# Fitting an antibody to the charged helices of a tektin

A helical surface crowded with glutamate, aspartate, arginine and lysine poses a chemical puzzle. Opposite charges lie close together, with small hydrophobic patches between them, so a side chain that suits one neighbour can repel the next. Here that surface belonged to a tektin from an unclassified Prymnesiovirus, possibly a single domain of it, and the binder was an antibody Fv.

Target: MPMMISQYNRYTTDAPTDIQKARWAYDVAAKNYADANKAISVRQNWVKVSNERGVSVALDLTAYIRARVEKEKLLDETKAIVAKENAGQTKSRIGSYISNYKLGKATKKVCDLEKTLRETIDVIEVTEMVLQRCNDRIEGNKNDLEEAIRDKERKNTTMIHAQDNLAEAKMDECQSRRWI

Starting antibody: VH: QVQLQQSDAELVKPGASVKISCKASGYTFTDYDMHWAKQKPEQGLEWIGYIYPKRDMIKYNEKFKGKATLTADKSSSTAYMQLNSLTSEDSAVYFCKRSPGNHWGQGTTLTVSS VL: DIQMTQSPASLSVSVGETVTITCRASENAGFNLAWYQQKQGKSPQLLVYATDNLADGVPSRFSGSGSGTQYSLKINSLQSEDFGSYYCQHRKEGAITFGGGTRLEIK

The predicted pose of the binder on its target:
């Protein structure tokens, strides 16, 4: 009866490869889970940075649109002055001098405003394209973050299964001595 | 989706005039410039001018003043380019382009032949 | 009137090489400079806008750079589909100026 204990010790020390395999699988799964958490942190930062860039570009665009509206209003007002002076010309020498001066000044102002409005329109159009690229980058980064989160969930499940398998291997070793 | 559909190829005699159309869809026609460009066979691109329909702003490359006339029909969302007093030097492919971005018509080939 | 001088006019290169195409402006061209690729018989296709922004679907081996009067398009690790003609485009006050073009041919 007591001699069975020495045989048990030899068989249990020769059999622990199942426990060693389970421990190694758990260590790998735990490392993969930790790496997945780091990947989430990296992707959270990508979303944050890309969003900050997009907000900055959107603010610039808003300012350019305001400038366009102001220039359009002033251009329309100045064109109305040109139309008034053309329609109201007089034959008196003094009235003619005053009207020609006002017409010349307003006509130059229309030309200058059209030039600056054109420049503002050009900047707005390019800025809209840059903003669209920013928005596409934000969306791509959000999609990458969602995938990283799903990957973490899969790795957590693998780690839990590896932990359970390790516990089962320990219990199976204990139970394998029941026949003695 | 932005689309620019140009009129069919033209074969014309020297001294004639031609009017090339560019029908726009998929965007608000009046909000953007419509540009025109010329390209001779195996040669580079030349800018002809633009029209901005919202404010009736038009600008021509000095080289094409008197040669090209740009118009737009807001009700049909169609830009037009008329070329006058045609010579063999006017034989080329002509493109319309919405600016900015990657929005080109398919090109209209003009052949001026005696 | 801004003038755009594009160089070189043509290049003969092998797949895998790196290519740089330049545009020099006669005056400050600003940031509103674009690059286009054109295959024979096709409309030009946008590669780069606002100097250094890649258009949608353009491979990362393309890059734009520059400021003031000097601008460059760089193609790293050239691929067989990259052969064709390249144009810079400047836009100011609505007006467009194209560079004279660069024909990129297989060696």
């Amino acid at each position: 009866m007591p001699m069975m204990i020495s045989q048990y010790n030899r068989y249990t020390t020769d059999a622990p490869t199942d426990i060693q395999k389970a421990r190694w699988a758990y260590d790998v799964a735990a490392k993969n889970y930790a790496d997945a958490n780091k990947a989430i942190s990296v992707r959270q930062n990508w979303v944050k940075v890309s969003n900050e860039r997009g907000v900055s570009v959107a603010l610039d665009l808003t300012a350019y649109i305001r400038a366009r509206v102001e220039k359009e209003k002033l251009l329309d007002e100045t064109k109305a002055i040109v139309a008034k002076e053309n329609a109201g010309q007089t034959k008196s020498r003094i009235g003619s001098y005053i009207s020609n001066y006002k017409l010349g000044k307003a006509t130059k102002k229309v030309c200058d405003l059209e030039k600056t409005l054109r420049e503002t329109i050009d900047v707005i159009e390019v800025t809209e394209m840059v903003l669209q690229r920013c928005n596409d980058r934000i969306e791509g980064n959000k999609n990458d973050l969602e995938e990283a989160i799903r990957d973490k969930e899969r790795k957590n499940t693998t780690m839990i299964h590896a932990q359970d398998n390790l516990a089962e291997a320990k219990m199976d070793e204990c139970q394998s001595r029941r026949w003695i | 989706q932005v689309q620019l559909q140009q009129s069919d190829a033209e074969l014309v005699k020297p001294g004639a005039s031609v009017k090339i159309s560019c029908k726009a869809s998929g965007y608000t026609f009046t909000d953007y410039d419509m540009h025109w460009a010329k390209q001779k066979p195996e040669q580079g691109l030349e800018w002809i001018g633009y029209i901005y329909p919202k404010r009736d702003m038009i600008k021509y490359n000095e080289k094409f003043k008197g040669k090209a006339t740009l118009t737009a029909d807001k009700s049909s969302s169609t830009a037009y380019m008329q070329l006058n007093s045609l010579t063999s030097e006017d034989s080329a492919v002509y493109f319309c382009k919405r600016s900015p971005g990657n929005h080109w018509g398919q090109g209209t080939t003009l052949t001026v032949s005696s | 009137d801004i003038q755009m001088t594009q160089s070189p006019a043509s290049l003969s290169v092998s797949v895998g090489e790196t290519v740089t195409i330049t545009c020099r402006a006669s005056e400050n061209a600003g940031f509103n400079l674009a690059w286009y690729q054109q295959k024979q018989g096709k409309s030009p296709q946008l590669l780069v806008y606002a100097t250094d922004n890649l258009a949608d679907g353009v491979p990362s081996r393309f890059s734009g750079s520059g400021s003031g009067t000097q601008y460059s398009l760089k193609i790293n690790s050239l691929q067989s589909e990259d052969f064709g003609s390249y144009y810079c485009q400047h836009r100011k006050e609505g007006a467009i100026t194209f560079g004279g073009g660069t024909r990129l041919e297989i060696k």

All structures and binding effects here were predicted by computation, not measured in experiments. H: and L: mark the antibody's heavy and light chains, each numbered sequentially; unprefixed residues belong to the target. Each step was compared with the parent sequence, the best design up to that point.

## Step 1: H:M57Q

With H:M57Q, predicted binding was sharply reduced. The methionine, in CDR-H2, had rested against R118; with glutamine, no reliable complex emerged. Arginine has a greasy stem beneath its charged tip, which may suit methionine better than a polar amide. The parent sequence stayed.

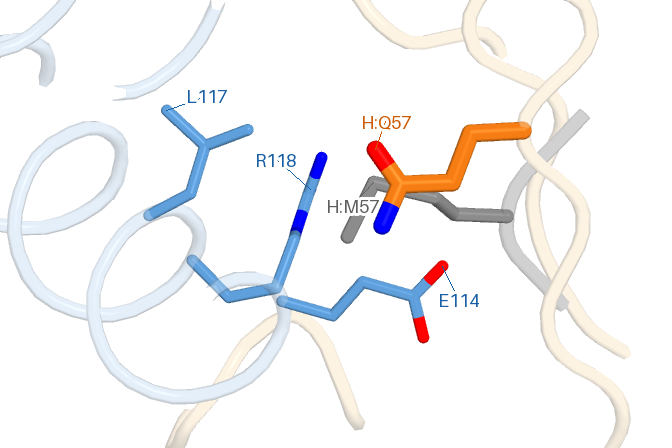
H:M57Q near E114, L117 and R118, with the old side chain gray, the new one orange and target residues blue. Only one of the repeated predictions is pictured each time, with dashes for its possible hydrogen bonds; a bond that most other predictions lack is treated as absent in the text.

## Step 2: H:Y50A/H:R55F/L:G94K

H:Y50A/H:R55F/L:G94K was predicted to diminish binding greatly and was dropped. H:Y50 had leaned on R118, H:R55 had formed a salt bridge with D76, and the L:G94 backbone had hydrogen-bonded to D122. The variant's placement was too uncertain to show which change mattered.

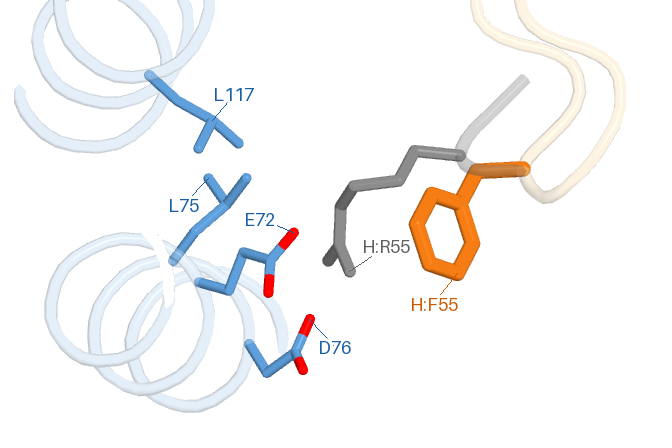
H:R55F laid onto the earlier pose, near E72, L75, D76 and L117.

## Step 3: L:L54Y

L:L54Y left predicted binding essentially unchanged and was not kept. Both side chains only grazed R133 from CDR-L2, although neighbouring L:N53 lost its hydrogen bond to that arginine.

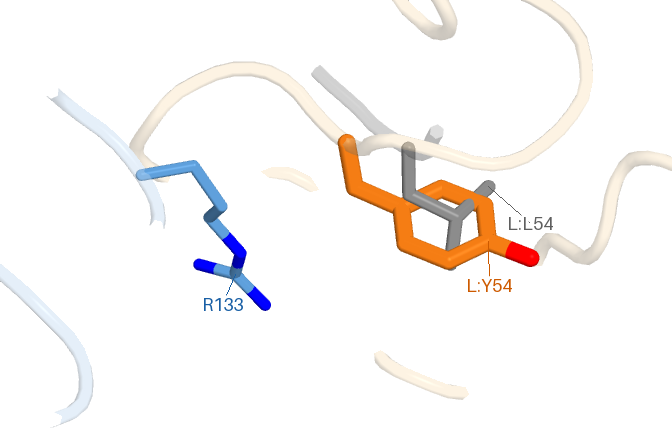
L:L54Y beside R133.

## Step 4: H:Y32I/H:M57R/L:N53R

The modelled interaction got far weaker with H:Y32I/H:M57R/L:N53R, so the parent sequence stood. H:Y32 had only brushed E125 and E128, but H:M57 had contacted R118 and L:N53 had bonded to R133. Both new arginines would face target arginines, suggesting repulsion, though no trustworthy structure was available to check.

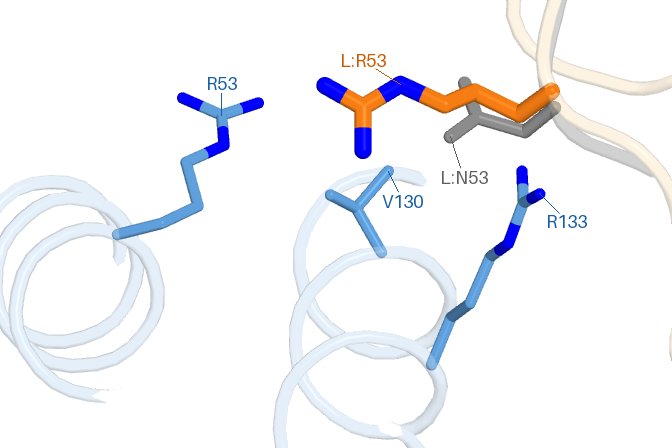
L:N53R laid onto the earlier pose, near V130 and R133.

## Step 5: H:K54D/L:A50L/L:E93R

For H:K54D/L:A50L/L:E93R, the predicted effect was strongly negative, and the set was discarded. H:K54 had sat near the like-charged R68, L:A50 had skimmed V126 and V130, and L:E93 had paired with K115. Reversing that last charge may have outweighed any relief near R68, but the variant could not be placed with confidence.

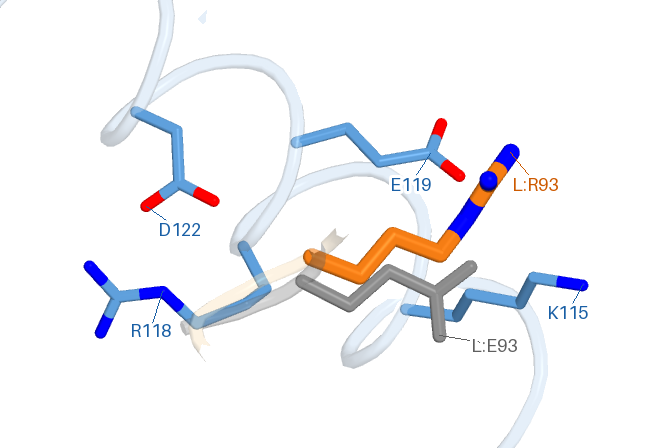
L:E93R laid onto the earlier pose, near K115, R118, E119 and D122.

## Step 6: H:P100L/L:N32L/L:R91K

Predicted binding improved with H:P100L/L:N32L/L:R91K, which became the parent sequence. In CDR-L1, L:L32 packed against D122 and V126, which asparagine had hardly reached. L:K91 kept the salt bridge to D122 but not to E125, and H:L100 touched E125 and M129 more lightly than proline had. H:Y50 gained a hydrogen bond to R118. Covering the hydrophobic V126 plausibly helped, though no mutation was tested alone.

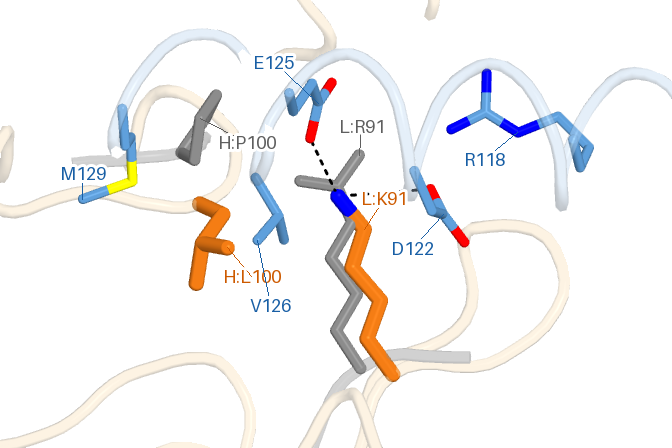
L:R91K and H:P100L near R118, D122, E125, V126 and M129.

## Step 7: L:L54M

L:L54M had a roughly neutral predicted effect and was set aside. Old and new residues both hydrogen-bonded to R133 through their backbone. Together with the tyrosine result, this suggested that the side chain mattered little.

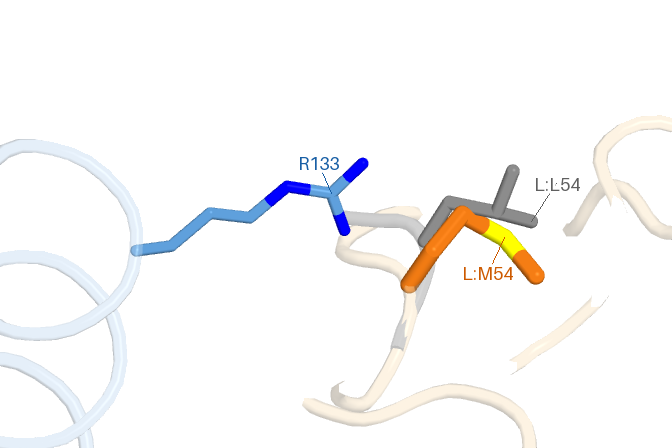
L:L54M beside R133.

## Step 8: L:L32Q/L:D56S/L:K91S

L:L32Q/L:D56S/L:K91S greatly reduced predicted binding and was rejected. It removed a negative charge near D136, but also the leucine on V126 and the lysine paired with D122. Those losses may have dominated, although the model found no dependable arrangement to inspect.

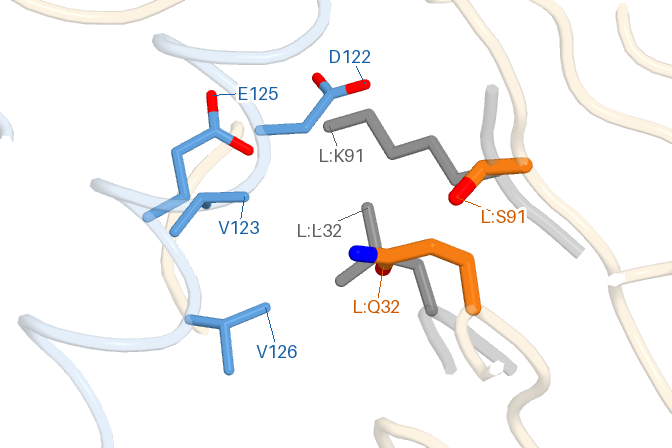
L:L32Q and L:K91S laid onto the earlier pose, near D122, V123, E125 and V126.

## Step 9: L:T51V

L:T51V was predicted to boost binding and was carried forward. Neither residue made lasting contact with the target, yet L:F31 now packed against V126 and L:N53 against R133. The effect was presumably indirect, perhaps a shift in the light-chain loops.

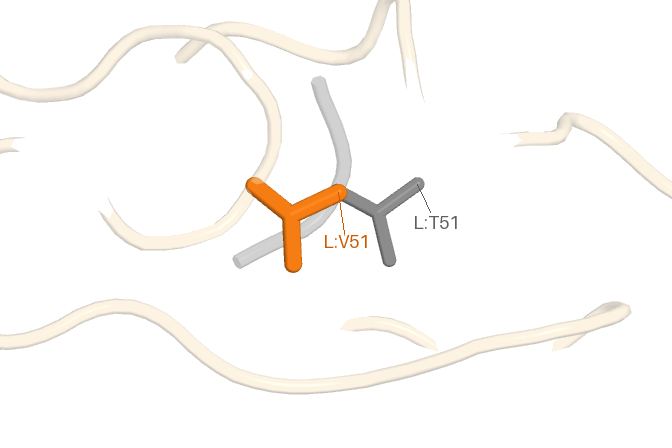
L:T51V, with no target residue close enough to draw.

## Step 10: H:L100K

The modelled interaction got stronger with H:L100K, which joined the parent sequence. This CDR-H3 leucine had by now settled against V126 and M129. Lysine lay along E125, E128 and M129 and formed a salt bridge with E128, apparently using both its hydrocarbon stem and its charged tip. Meanwhile L:K91 lost its salt bridges to D122 and E125 (the latter had re-formed), but also its unfavourable closeness to R118.

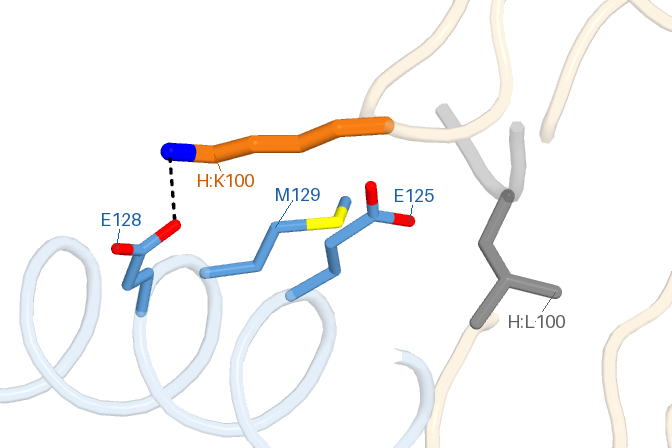
H:L100K near E125, E128 and M129, with the old binder laid onto the new pose.

## Step 11: L:F31L

After L:F31L, predicted binding was about the same, and phenylalanine stayed. Its ring had covered V123 and V126, whereas leucine made no consistent contact. L:L32 gained packing against D122, possibly compensating.

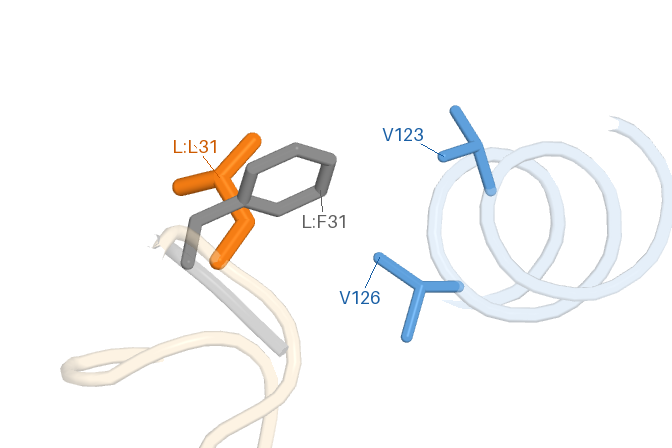
L:F31L near V123 and V126.

## Step 12: H:Y32H/H:D33W/H:R55H

The predicted effect of H:Y32H/H:D33W/H:R55H was negative, so it was not adopted. New hydrogen bonds linked H:H32 to E125, H:W33 to D122 and H:H55 to E72, and the tryptophan packed against R118 and I121. However, the salt bridges from H:D33 to R118 and H:R55 to D76 disappeared, as did packing by H:Y50 and L:F31. The gains, including new charge pairs elsewhere, seemingly fell short of those losses.

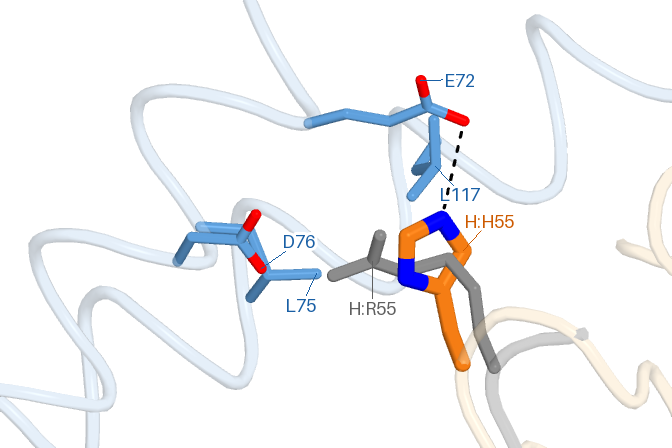
H:R55H near E72, L75, D76 and L117.

## Step 13: H:R55F/H:K100M/L:Y49W

H:R55F/H:K100M/L:Y49W weakened the modelled interaction, leaving the parent sequence in place. H:F55 spread across E72, L75, D76, K79 and L117 but could not form a salt bridge with D76; H:M100 likewise lost the bridge to E128. In the framework, L:W49 reached Q132 and R133 but gave up V130 and the hydrogen bond to the M129 backbone. Broader packing apparently did not replace these polar links.

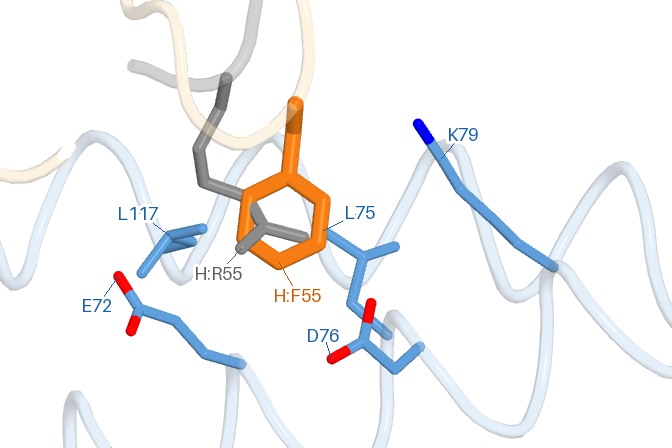
H:R55F near E72, L75, D76, K79 and L117.

## Step 14: L:K92L

L:K92L made no clear difference to predicted binding and was left out. The CDR-L3 lysine had only skimmed D122, and leucine had no stable partner. H:K100 lost some packing against E128, without evident cost.

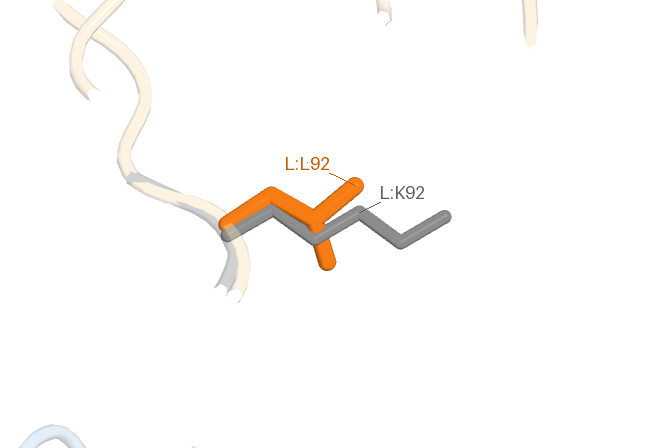
L:K92L, with no target residue close enough to draw.

## Step 15: H:Y32H/L:L32D/L:Y49V

H:Y32H/L:L32D/L:Y49V was predicted to diminish binding and was not retained. H:H32, like tyrosine, only brushed E125. L:D32 still touched V126, placing a charge against a hydrophobic residue. L:V49 kept contact with M129 but lost V130 and the backbone hydrogen bond, while L:N53 lost its bond to R133. The light-chain changes seemed the likelier cause, despite new salt bridges elsewhere.

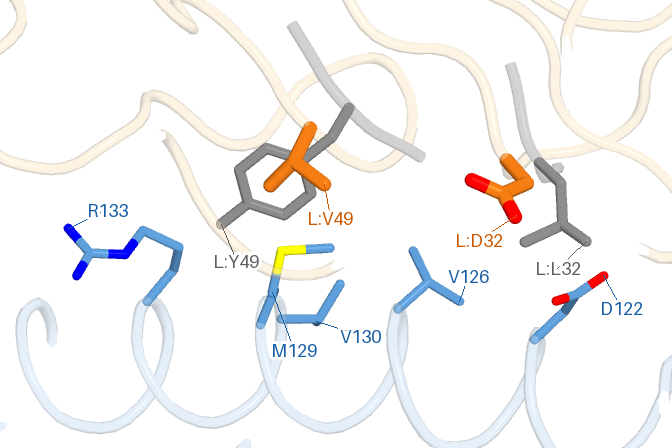
L:Y49V and L:L32D near D122, V126, M129, V130 and R133.

## The resulting antibody

The best design came from step 10 and carried H:P100K/L:N32L/L:T51V/L:R91K. Its predicted binding was greatly improved over the start, with moderate confidence in the modelled interface.

Final antibody: VH: QVQLQQSDAELVKPGASVKISCKASGYTFTDYDMHWAKQKPEQGLEWIGYIYPKRDMIKYNEKFKGKATLTADKSSSTAYMQLNSLTSEDSAVYFCKRSKGNHWGQGTTLTVSS VL: DIQMTQSPASLSVSVGETVTITCRASENAGFLLAWYQQKQGKSPQLLVYAVDNLADGVPSRFSGSGSGTQYSLKINSLQSEDFGSYYCQHKKEGAITFGGGTRLEIK

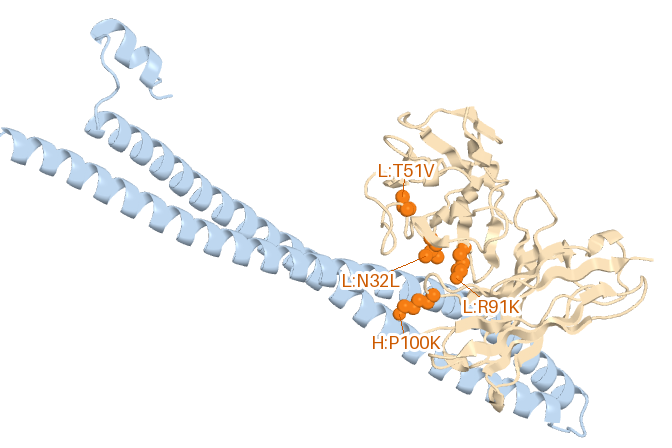
The final complex, with the target pale blue, the antibody pale orange and mutated side chains as orange spheres.

## What this target wants

The predictions favored matched charges around a hydrophobic patch. Lysine at H:100, reaching E128, and methionine at H:57, against R118, had the most direct support, along with valine at L:51, which seemed to act indirectly.

Evidence from combined mutations also favored keeping H:D33 opposite R118, H:R55 opposite D76, L:E93 opposite K115 and L:K91 near D122. The V126, M129 and V130 patch appeared to suit leucine at L:32 and tyrosine at L:49, whose hydroxyl can bond to the target backbone. L:54, L:31 and L:92 tolerated the substitutions tried.

The predictions argued against polar residues at H:57 or L:32, new positive charges facing K115, R118 or R133, and trading salt bridges for bulk.